The starting design is a nanobody that lays its CDR2 and CDR3 loops against a largely helical face of a DUF3781 domain-containing protein from Loigolactobacillus backii. All structures and binding effects described here come from computational prediction, and none is an experimental result.

Target sequence: MLTQVTELGHCKGSEIKEYLQKKLSHISSLNSLKHEITNSVCYTLLVYNRINKKLKKAFTNHQIEDLVKACINDADSILKKGKNYYVNCSNPGISLTINANNYRVITANNLC

Starting nanobody sequence: QVQLQESGGGLVQAGGSLRLSCAAAGRAISRYAMGWFRQAPGKEREFVGTMRRFDGTTYYADSVKGRFIISRDNAKNTVYLQMNSLKPEDTAVYYCAAAAFSPDSAEWYAYWGQGTQVTVSS

Structure prediction before any mutation:
Amino acid sequence: MLTQVTELGHCKGSEIKEYLQKKLSHISSLNSLKHEITNSVCYTLLVYNRINKKLKKAFTNHQIEDLVKACINDADSILKKGKNYYVNCSNPGISLTINANNYRVITANNLC
Amino acid sequence: QVQLQESGGGLVQAGGSLRLSCAAAGRAISRYAMGWFRQAPGKEREFVGTMRRFDGTTYYADSVKGRFIISRDNAKNTVYLQMNSLKPEDTAVYYCAAAAFSPDSAEWYAYWGQGTQVTVSS
């Protein structure tokens, strides 16, 4: 009686579980970072005019703060590079730069 | 992603009240700023009011301020527009709309209902 067992069949369940666990861990980490940044962001007086200039808009300060919160909460990715978080949000197509130590919003740019 | 359906429009006498409903499906309304717009015949679509996504505060166009009230029921996934002290100039098709944040310009609202007619007779 000959039994054939493939290495893929033997490890198949554990490989799928490990992949799903890595994906869930990555999603949880992003959500935790979104919460951290959202609760801590702050604004200098001049950043409101800078954001309006960069985006070519005339938003009120309150609208800018809501836009920033929306971009953080809906972000596709948040990357820490050097002193900054770079928050990329495909809807509404905006990138934020936020100081990672003091959470000041530095700038916003349109994504193409 | 989110589908919106208005209801509750109709004919009402001047000075009367009417409550519009905007039922949402597909996504929770807590993920959006929820706005109301209206369009009278021969006019451009006009901002009525919005409820901000993150703190639930509201703001309104001057023409309806003090008469109209936006509220939400997250359990029913529904936003309401309570319209009081109605005037003939409030006659319009009323639209519910959703956006990531709460501007007073229609261009920022990505999802729209089909509209419900409100007619205010003198």
């Amino acid at each position: 009686m000959l039994t054939q067992v493939t290495e893929l069949g033997h490890c198949k369940g554990s490989e799928i579980k490990e992949y799903l666990q890595k994906k869930l861990s990555h999603i949880s980490s992003l959500n935790s970072l979104k919460h951290e940044i959202t609760n801590s962001v702050c604004y200098t007086l001049l950043v409101y005019n800078r954001i309006n200039k960069k985006l070519k808009k005339a938003f009120t300060n309150h609208q800018i703060e809501d836009l920033v919160k929306a971009c953080i909460n809906d972000a596709d990715s948040i990357l820490k590079k050097g002193k900054n978080y770079y928050v990329n949000c495909s809807n509404p197509g905006i990138s934020l730069t936020i100081n990672a130590n003091n959470y000041r919003v530095i700038t916003a740019n349109n994504l193409c | 992603q989110v589908q919106l359906q208005e209801s509750g429009g109709g004919l009402v006498q001047a000075g009367g009240s009417l409550r519009l409903s905007c039922a949402a499906a597909g996504r929770a309304i807590s993920r959006y700023a929820m706005g109301w717009f209206r369009q009278a015949p021969g006019k451009e679509r006009e901002f009525v009011g919005t409820m901000r996504r993150f703190d639930g505060t509201t703001y309104y166009a001057d023409s309806v301020k003090g008469r109209f009230i936006i509220s939400r029921d997250n359990a029913k996934n529904t936003v309401y527009l309570q319209m009081n002290s109605l005037k003939p100039e409030d006659t319009a098709v009323y639209y519910c709309a959703a956006a990531a944040f709460s501007p007073d310009s229609a261009e920022w609202y990505a999802y729209w209902g089909q509209g419900t007619q409100v007619t205010v007779s003198s």

Residues are numbered sequentially along each chain, not by an antibody scheme, and every mutation is in the nanobody. In CDR2, Arg52 rests on target His62 and forms a salt bridge with Asp66, while Arg53 pairs with target Asp74. Phe54 lies against target Lys69, Ala70 and Asn73, and Tyr59 hydrogen-bonds to target Gln63. In CDR3, Phe101 covers target Phe59, Asp66 and Leu67, and Ser102 hydrogen-bonds to that same aspartate. Glu107 pairs with target Lys57, and Trp108 leans on target Lys57, Phe59 and Pro92. This design is the baseline until a candidate improves on it.

The first candidate changes proline 103 to leucine and tryptophan 108 to aspartate, and is predicted to be harmless, with no real gain. Where the proline only grazed target Gln63, leucine reaches target Phe59. Asp108 gives up the tryptophan's packing and takes over the salt bridge to target Lys57 from Glu107, while the nanobody's Arg31 picks up target Asp74. Gains and losses may roughly cancel, and the baseline stays.

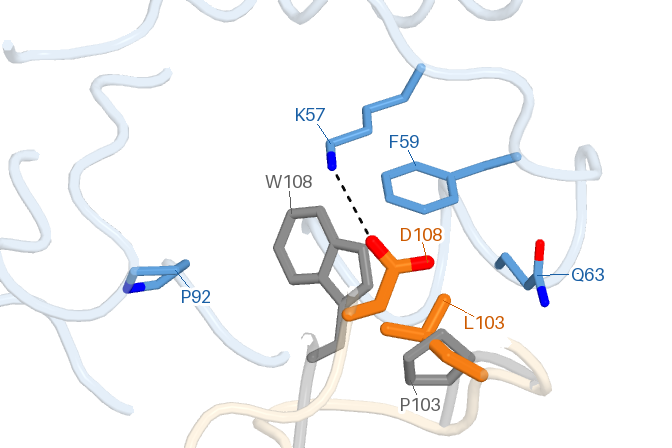
Tryptophan 108 to aspartate and proline 103 to leucine near target Lys57, Phe59, Gln63 and Pro92, with old side chains gray, new ones orange and target residues blue. Each close-up shows one of several predicted models, with close polar atoms joined by dashes; the text counts only contacts that most of the models share.

Changing phenylalanine 54 to glutamate and tryptophan 108 to glutamate has a strongly negative predicted effect. No reliable bound arrangement emerges, so new contacts cannot be read. Aromatic packing is removed from both loops at once. Since the previous candidate tolerates an acid at 108, suspicion leans toward the loss of Phe54 from the target helix.

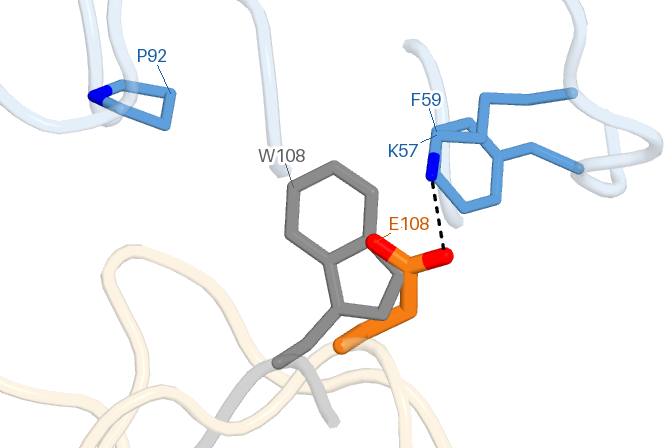
Tryptophan 108 to glutamate, with target Lys57, Phe59 and Pro92.

The next candidate combines arginine 53 to phenylalanine, phenylalanine 101 to serine and serine 102 to threonine. It is predicted to be very harmful, and its position on the target is uncertain. Phenylalanine cannot replace the salt bridge to target Asp74, serine is too small to cover target Phe59 and Leu67, and threonine adds a methyl group beside target Asp66. Any of these could contribute.

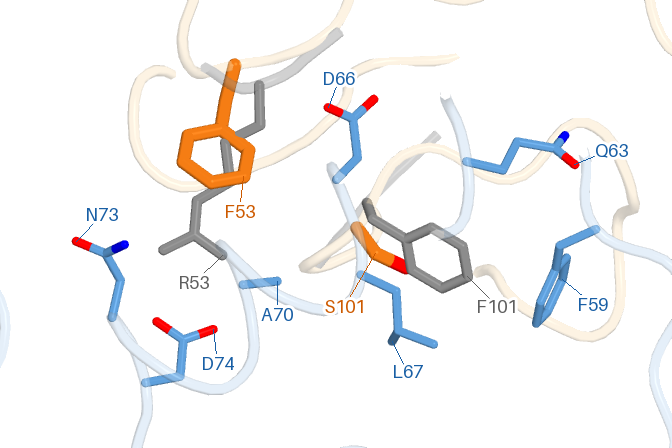
Phenylalanine 101 to serine and arginine 53 to phenylalanine, laid onto the earlier design's pose near target Phe59, Asp66, Leu67 and Asp74.

Arginine 52 to serine, together with threonine 57 to serine, is predicted to be helpful. Ser52 hydrogen-bonds to target Asp66 in place of the salt bridge, and Ser57 hydrogen-bonds to target His62, which the threonine hardly reached. The nanobody's Phe54 now also touches Asp66, and its Asp55 bonds to His62, at the price of lying near the like-charged Asp66. Smaller side chains may let CDR2 settle more snugly against the helix. This pair becomes the baseline.

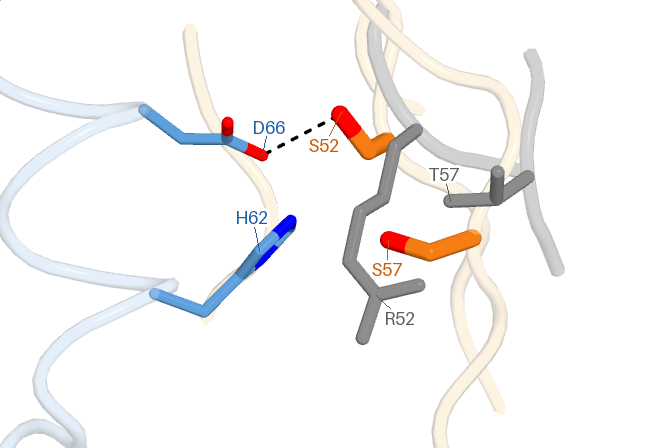
Arginine 52 to serine and threonine 57 to serine, with target His62 and Asp66.

With serine 52 to glutamine and phenylalanine 54 to tyrosine, the predicted effect is sharply negative. The nanobody has no dependable placement. Glutamine may be too long to reproduce the serine's bond to target Asp66, and tyrosine's hydroxyl may fit poorly where the plain ring lay on target Lys69 and Ala70.

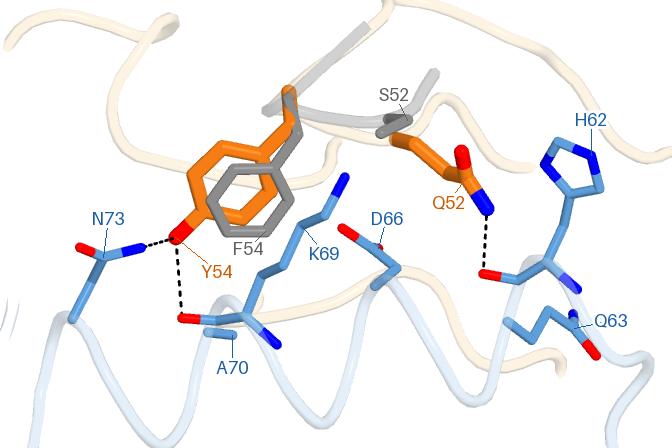
Phenylalanine 54 to tyrosine and serine 52 to glutamine, with target Asp66, Lys69, Ala70 and Asn73.

Phenylalanine 54 to histidine and aspartate 104 to serine are together predicted to be highly harmful. Again the complex is unresolved. Asp104 only skimmed target Gln63, so the likelier cause is at 54, where a smaller, more polar ring would be a poorer cover for target Ala70 and the hydrocarbon stem of Lys69.

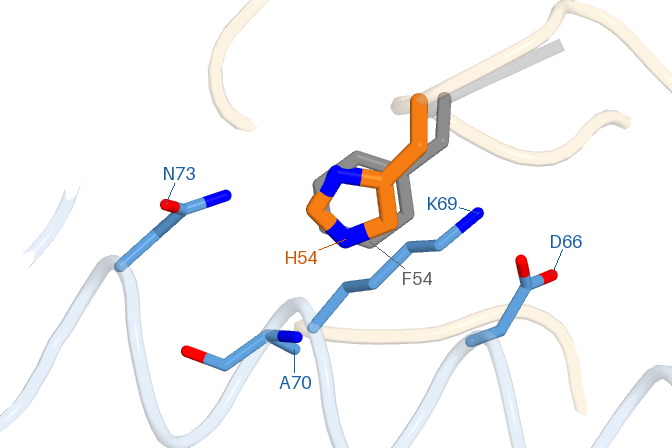
Phenylalanine 54 to histidine, with target Asp66, Lys69, Ala70 and Asn73.

Another candidate carries serine 52 to alanine, phenylalanine 54 to serine and alanine 100 to proline. Its predicted effect is strongly negative, with no trustworthy pose. It removes both the hydroxyl that bonded to target Asp66 and the ring that lay along the helix, while proline constrains the CDR3 backbone. Their separate costs are unknown.

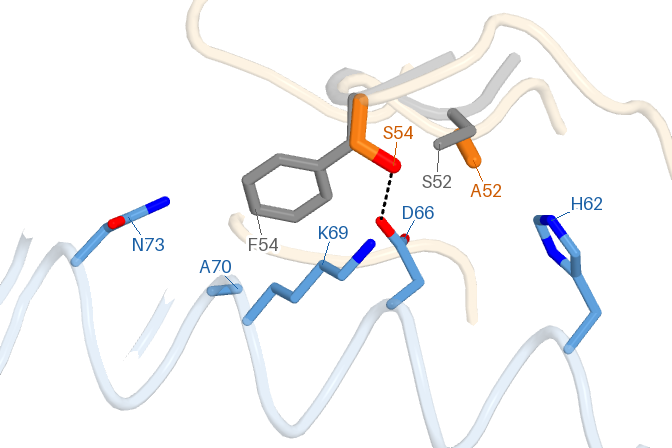
Phenylalanine 54 to serine and serine 52 to alanine, with target Asp66, Lys69, Ala70 and Asn73.

For serine 57 to isoleucine and proline 103 to threonine, the predicted effect is positive. Ile57 trades a hydrogen bond for nonpolar packing on target His62, whose ring can take either kind of partner. Thr103, like the proline, only brushes target Phe59 and Gln63. The nanobody's Phe54 shifts its contact from target Asp66 to Asn73, and Ser102 adds a backbone hydrogen bond to Asp66. Better packing or a relaxed CDR3 could explain the gain, and both mutations join the baseline.

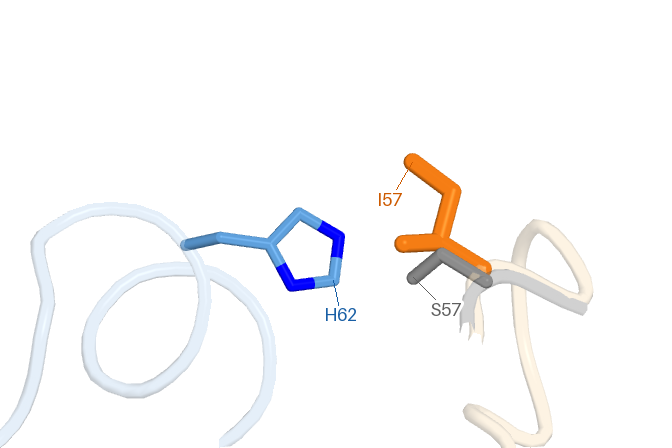
Serine 57 to isoleucine, with target His62.

Alanine 28 to threonine, alanine 100 to phenylalanine and serine 105 to threonine are collectively predicted to be neutral. Positions 28 and 105 make no lasting target contact before or after. Phe100 fills a largely nonpolar patch that alanine scarcely touched, formed by target Leu67, Ala70, Cys71, Asp74, Cys89 and Pro92. Phe101 gains target Gln63, while Trp108 loses target Lys57. The contacts do not explain why the extra packing brings no benefit, and the baseline is unchanged.

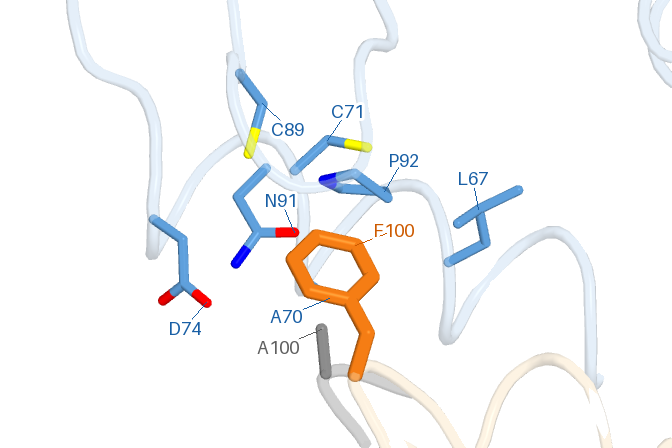
Alanine 100 to phenylalanine, with target Leu67, Ala70, Cys71, Asp74, Cys89 and Pro92.

A candidate with serine 102 to glutamate, threonine 103 to tyrosine and aspartate 104 to isoleucine is predicted to be severely harmful. No convincing complex forms in the model. Glutamate would put a negative charge where serine donated a hydrogen bond to target Asp66, and the bulkier neighbors may crowd the loop near target Gln63.

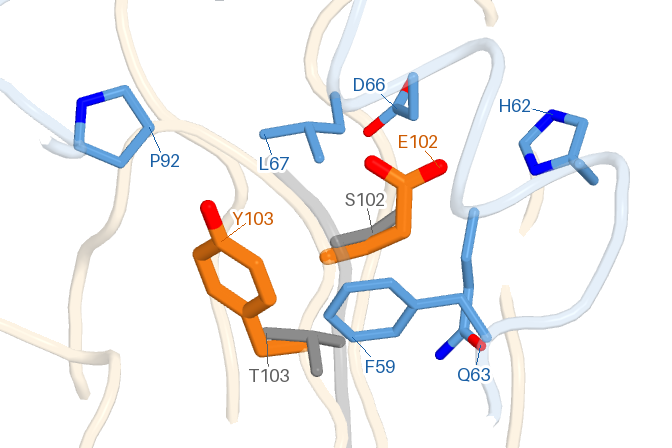
Threonine 103 to tyrosine and serine 102 to glutamate, laid onto the earlier design's pose near target Phe59, Gln63 and Asp66.

Alanine 100 to phenylalanine, now with alanine 106 to threonine and alanine 110 to lysine, is predicted to be helpful. Phe100 fills the same patch between target Leu67 and Pro92, with the same shifts at Phe101 and Trp108. Thr106 stays clear of the target, and Lys110 just reaches target Asn91. Because Phe100 also appears in a neutral candidate, it cannot take sole credit; its companions may matter through loop shape or overall charge. All three mutations enter the baseline.

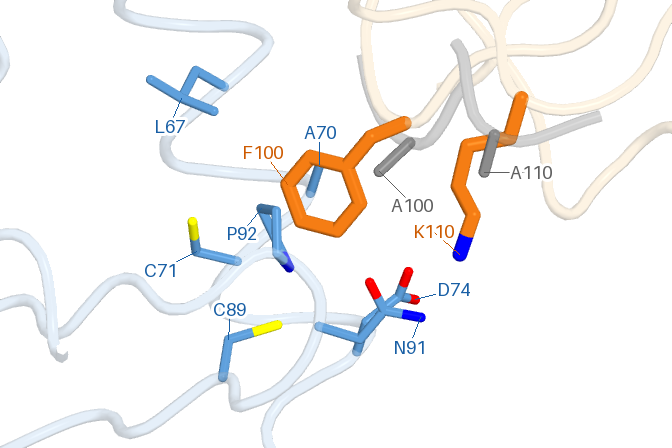
Alanine 100 to phenylalanine and alanine 110 to lysine, with target Leu67, Ala70, Cys89, Asn91 and Pro92.

Serine 52 to glutamate plus isoleucine 57 to valine has a strongly negative predicted effect, and leaves the binding mode undefined. Valine offers target His62 a little less surface. The more obvious hazard is glutamate, which would face target Asp66 with the nanobody's Asp55 already close by, clustering negative charges.

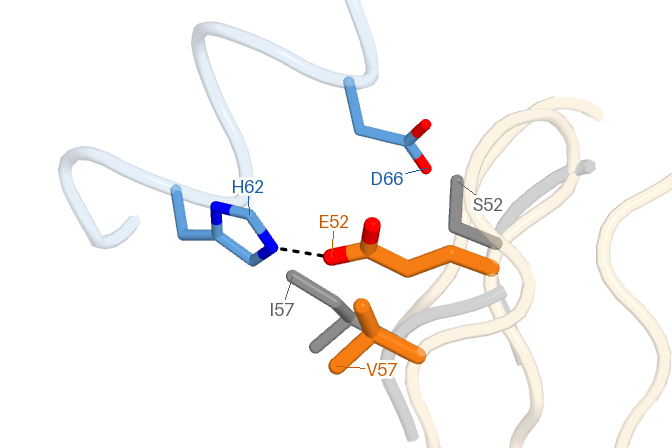
Serine 52 to glutamate and isoleucine 57 to valine, with target His62 and Asp66.

Changing isoleucine 57 to serine and phenylalanine 100 to lysine is predicted to be very harmful. Ser57 regains its hydrogen bond to target His62. Lys100 forms a salt bridge with target Asp74 and touches Asn91, but abandons the nonpolar patch around Leu67 and Cys89. The new polar bonds apparently do not repay the packing lost at the two positions.

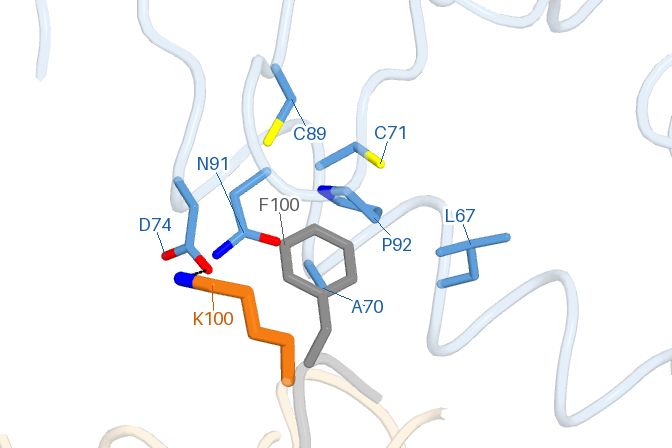
Phenylalanine 100 to lysine, with target Leu67, Asp74, Cys89 and Asn91.

Serine 52 to arginine and phenylalanine 100 to alanine restore two starting residues, and the predicted effect is heavily negative. Arg52 recovers its salt bridge with target Asp66, but Asp55 loses its bond to target His62 and Arg53 lifts off target Ala70. Ala100 leaves its patch almost empty. The result suggests that close fit matters more here than an added charge pair, though it does not separate the two mutations.

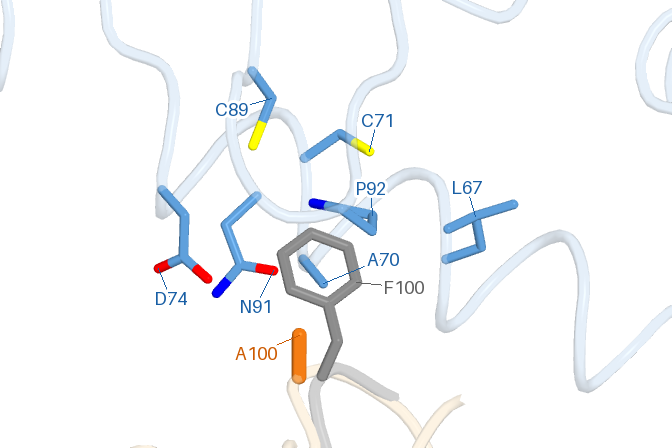
Phenylalanine 100 to alanine, with target Leu67, Ala70, Cys71, Asp74, Cys89 and Pro92.

The combination of phenylalanine 54 to lysine, isoleucine 57 to valine and phenylalanine 101 to valine is predicted to be highly harmful. The model cannot place it with confidence. Each mutation reduces nonpolar surface that met the target, and lysine at 54 may also be repelled by target Lys69.

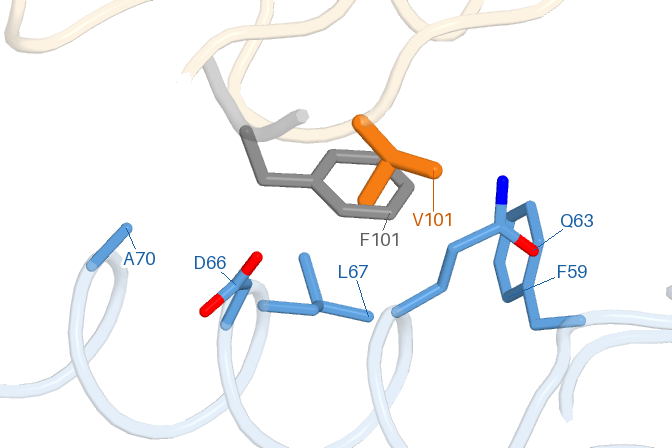
Phenylalanine 101 to valine, with target Phe59, Gln63, Asp66, Leu67 and Ala70.

For tyrosine 59 to arginine and serine 102 to arginine, the predicted effect is strongly negative, with no settled pose. In the baseline, Tyr59 both rests on and hydrogen-bonds to target His62, while Ser102 holds target Asp66 through side chain and backbone. Arginine complements an aspartate in charge, but may be too large for the serine's place.

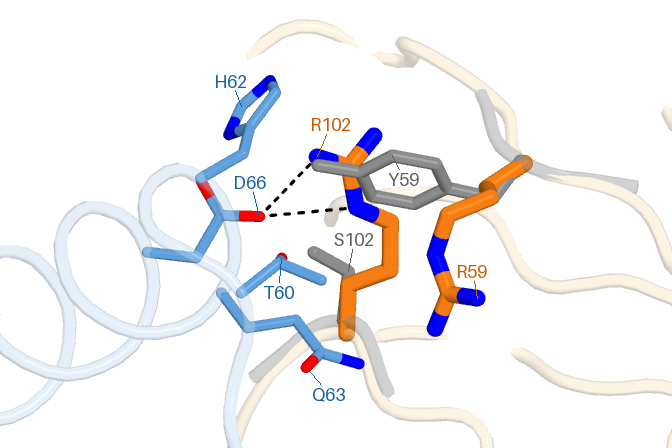
Serine 102 to arginine and tyrosine 59 to arginine, with target His62, Gln63 and Asp66.

Phenylalanine 100 to methionine and phenylalanine 101 to valine are predicted to be very harmful together. Met100 keeps only target Ala70 and Pro92, and Val101 retains target Phe59, Gln63 and Leu67 but not Asp66. The backbone bond of Ser102 moves from target Asp66 to Gln63. Both replacements are hydrophobic, which suggests that this surface also needs the size and shape of the rings.

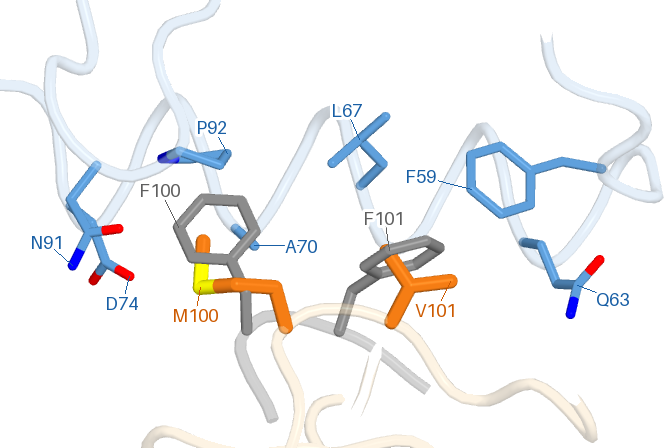
Phenylalanine 100 to methionine and phenylalanine 101 to valine, with target Phe59, Gln63, Leu67, Ala70 and Pro92.

Tyrosine 59 to arginine, paired with phenylalanine 101 to leucine, has a large negative predicted effect. Arg59 finds no stable partner, leaving target His62 without the tyrosine. Leu101 touches the same target residues as phenylalanine, yet Ser102 loses its hold on target Asp66 and bonds through its backbone to Gln63. The cost could come from the missing tyrosine, the shifted CDR3 bonds, or both.

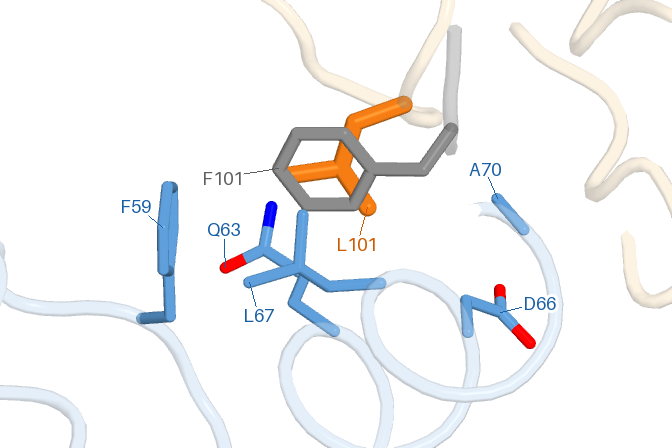
Phenylalanine 101 to leucine, with target Phe59, Gln63, Asp66, Leu67 and Ala70.

The best design is therefore the baseline carrying arginine 52 to serine, threonine 57 to isoleucine, alanine 100 to phenylalanine, proline 103 to threonine, alanine 106 to threonine and alanine 110 to lysine. It is predicted to bind far better than the start, with a confidently modelled interface.

Final nanobody sequence: QVQLQESGGGLVQAGGSLRLSCAAAGRAISRYAMGWFRQAPGKEREFVGTMSRFDGITYYADSVKGRFIISRDNAKNTVYLQMNSLKPEDTAVYYCAAAFFSTDSTEWYKYWGQGTQVTVSS

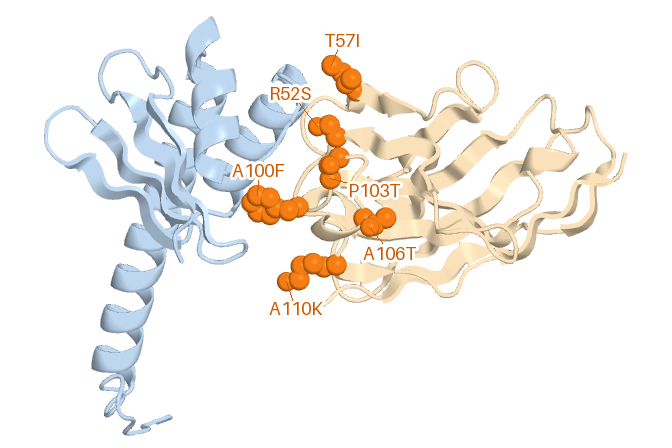
The whole final complex, with the target pale blue, the nanobody pale orange and side chains that differ from the start as orange spheres.

Against this target, the predictions favor aromatic packing around a few close hydrogen bonds. The nanobody's Phe54 lies on target Lys69, Ala70 and Asn73, its Phe100 fills the patch between target Leu67, Cys89 and Pro92, and its Phe101 covers target Phe59 and Leu67. Target Asp66 is best served by small hydrogen-bond donors, the serines at 52 and 102. Target His62 is met by a branched nonpolar side chain at 57, tyrosine at 59 and a hydrogen bond from Asp55, while Arg53 supplies a positive partner for target Asp74. Position 108 appears more forgiving.

The predictions disfavor candidates that replace any of these phenylalanines, put long or acidic side chains at 52 or 102, or trade close packing for a salt bridge. Since every mutation is tested alongside others, these preferences are inferences from recurring patterns.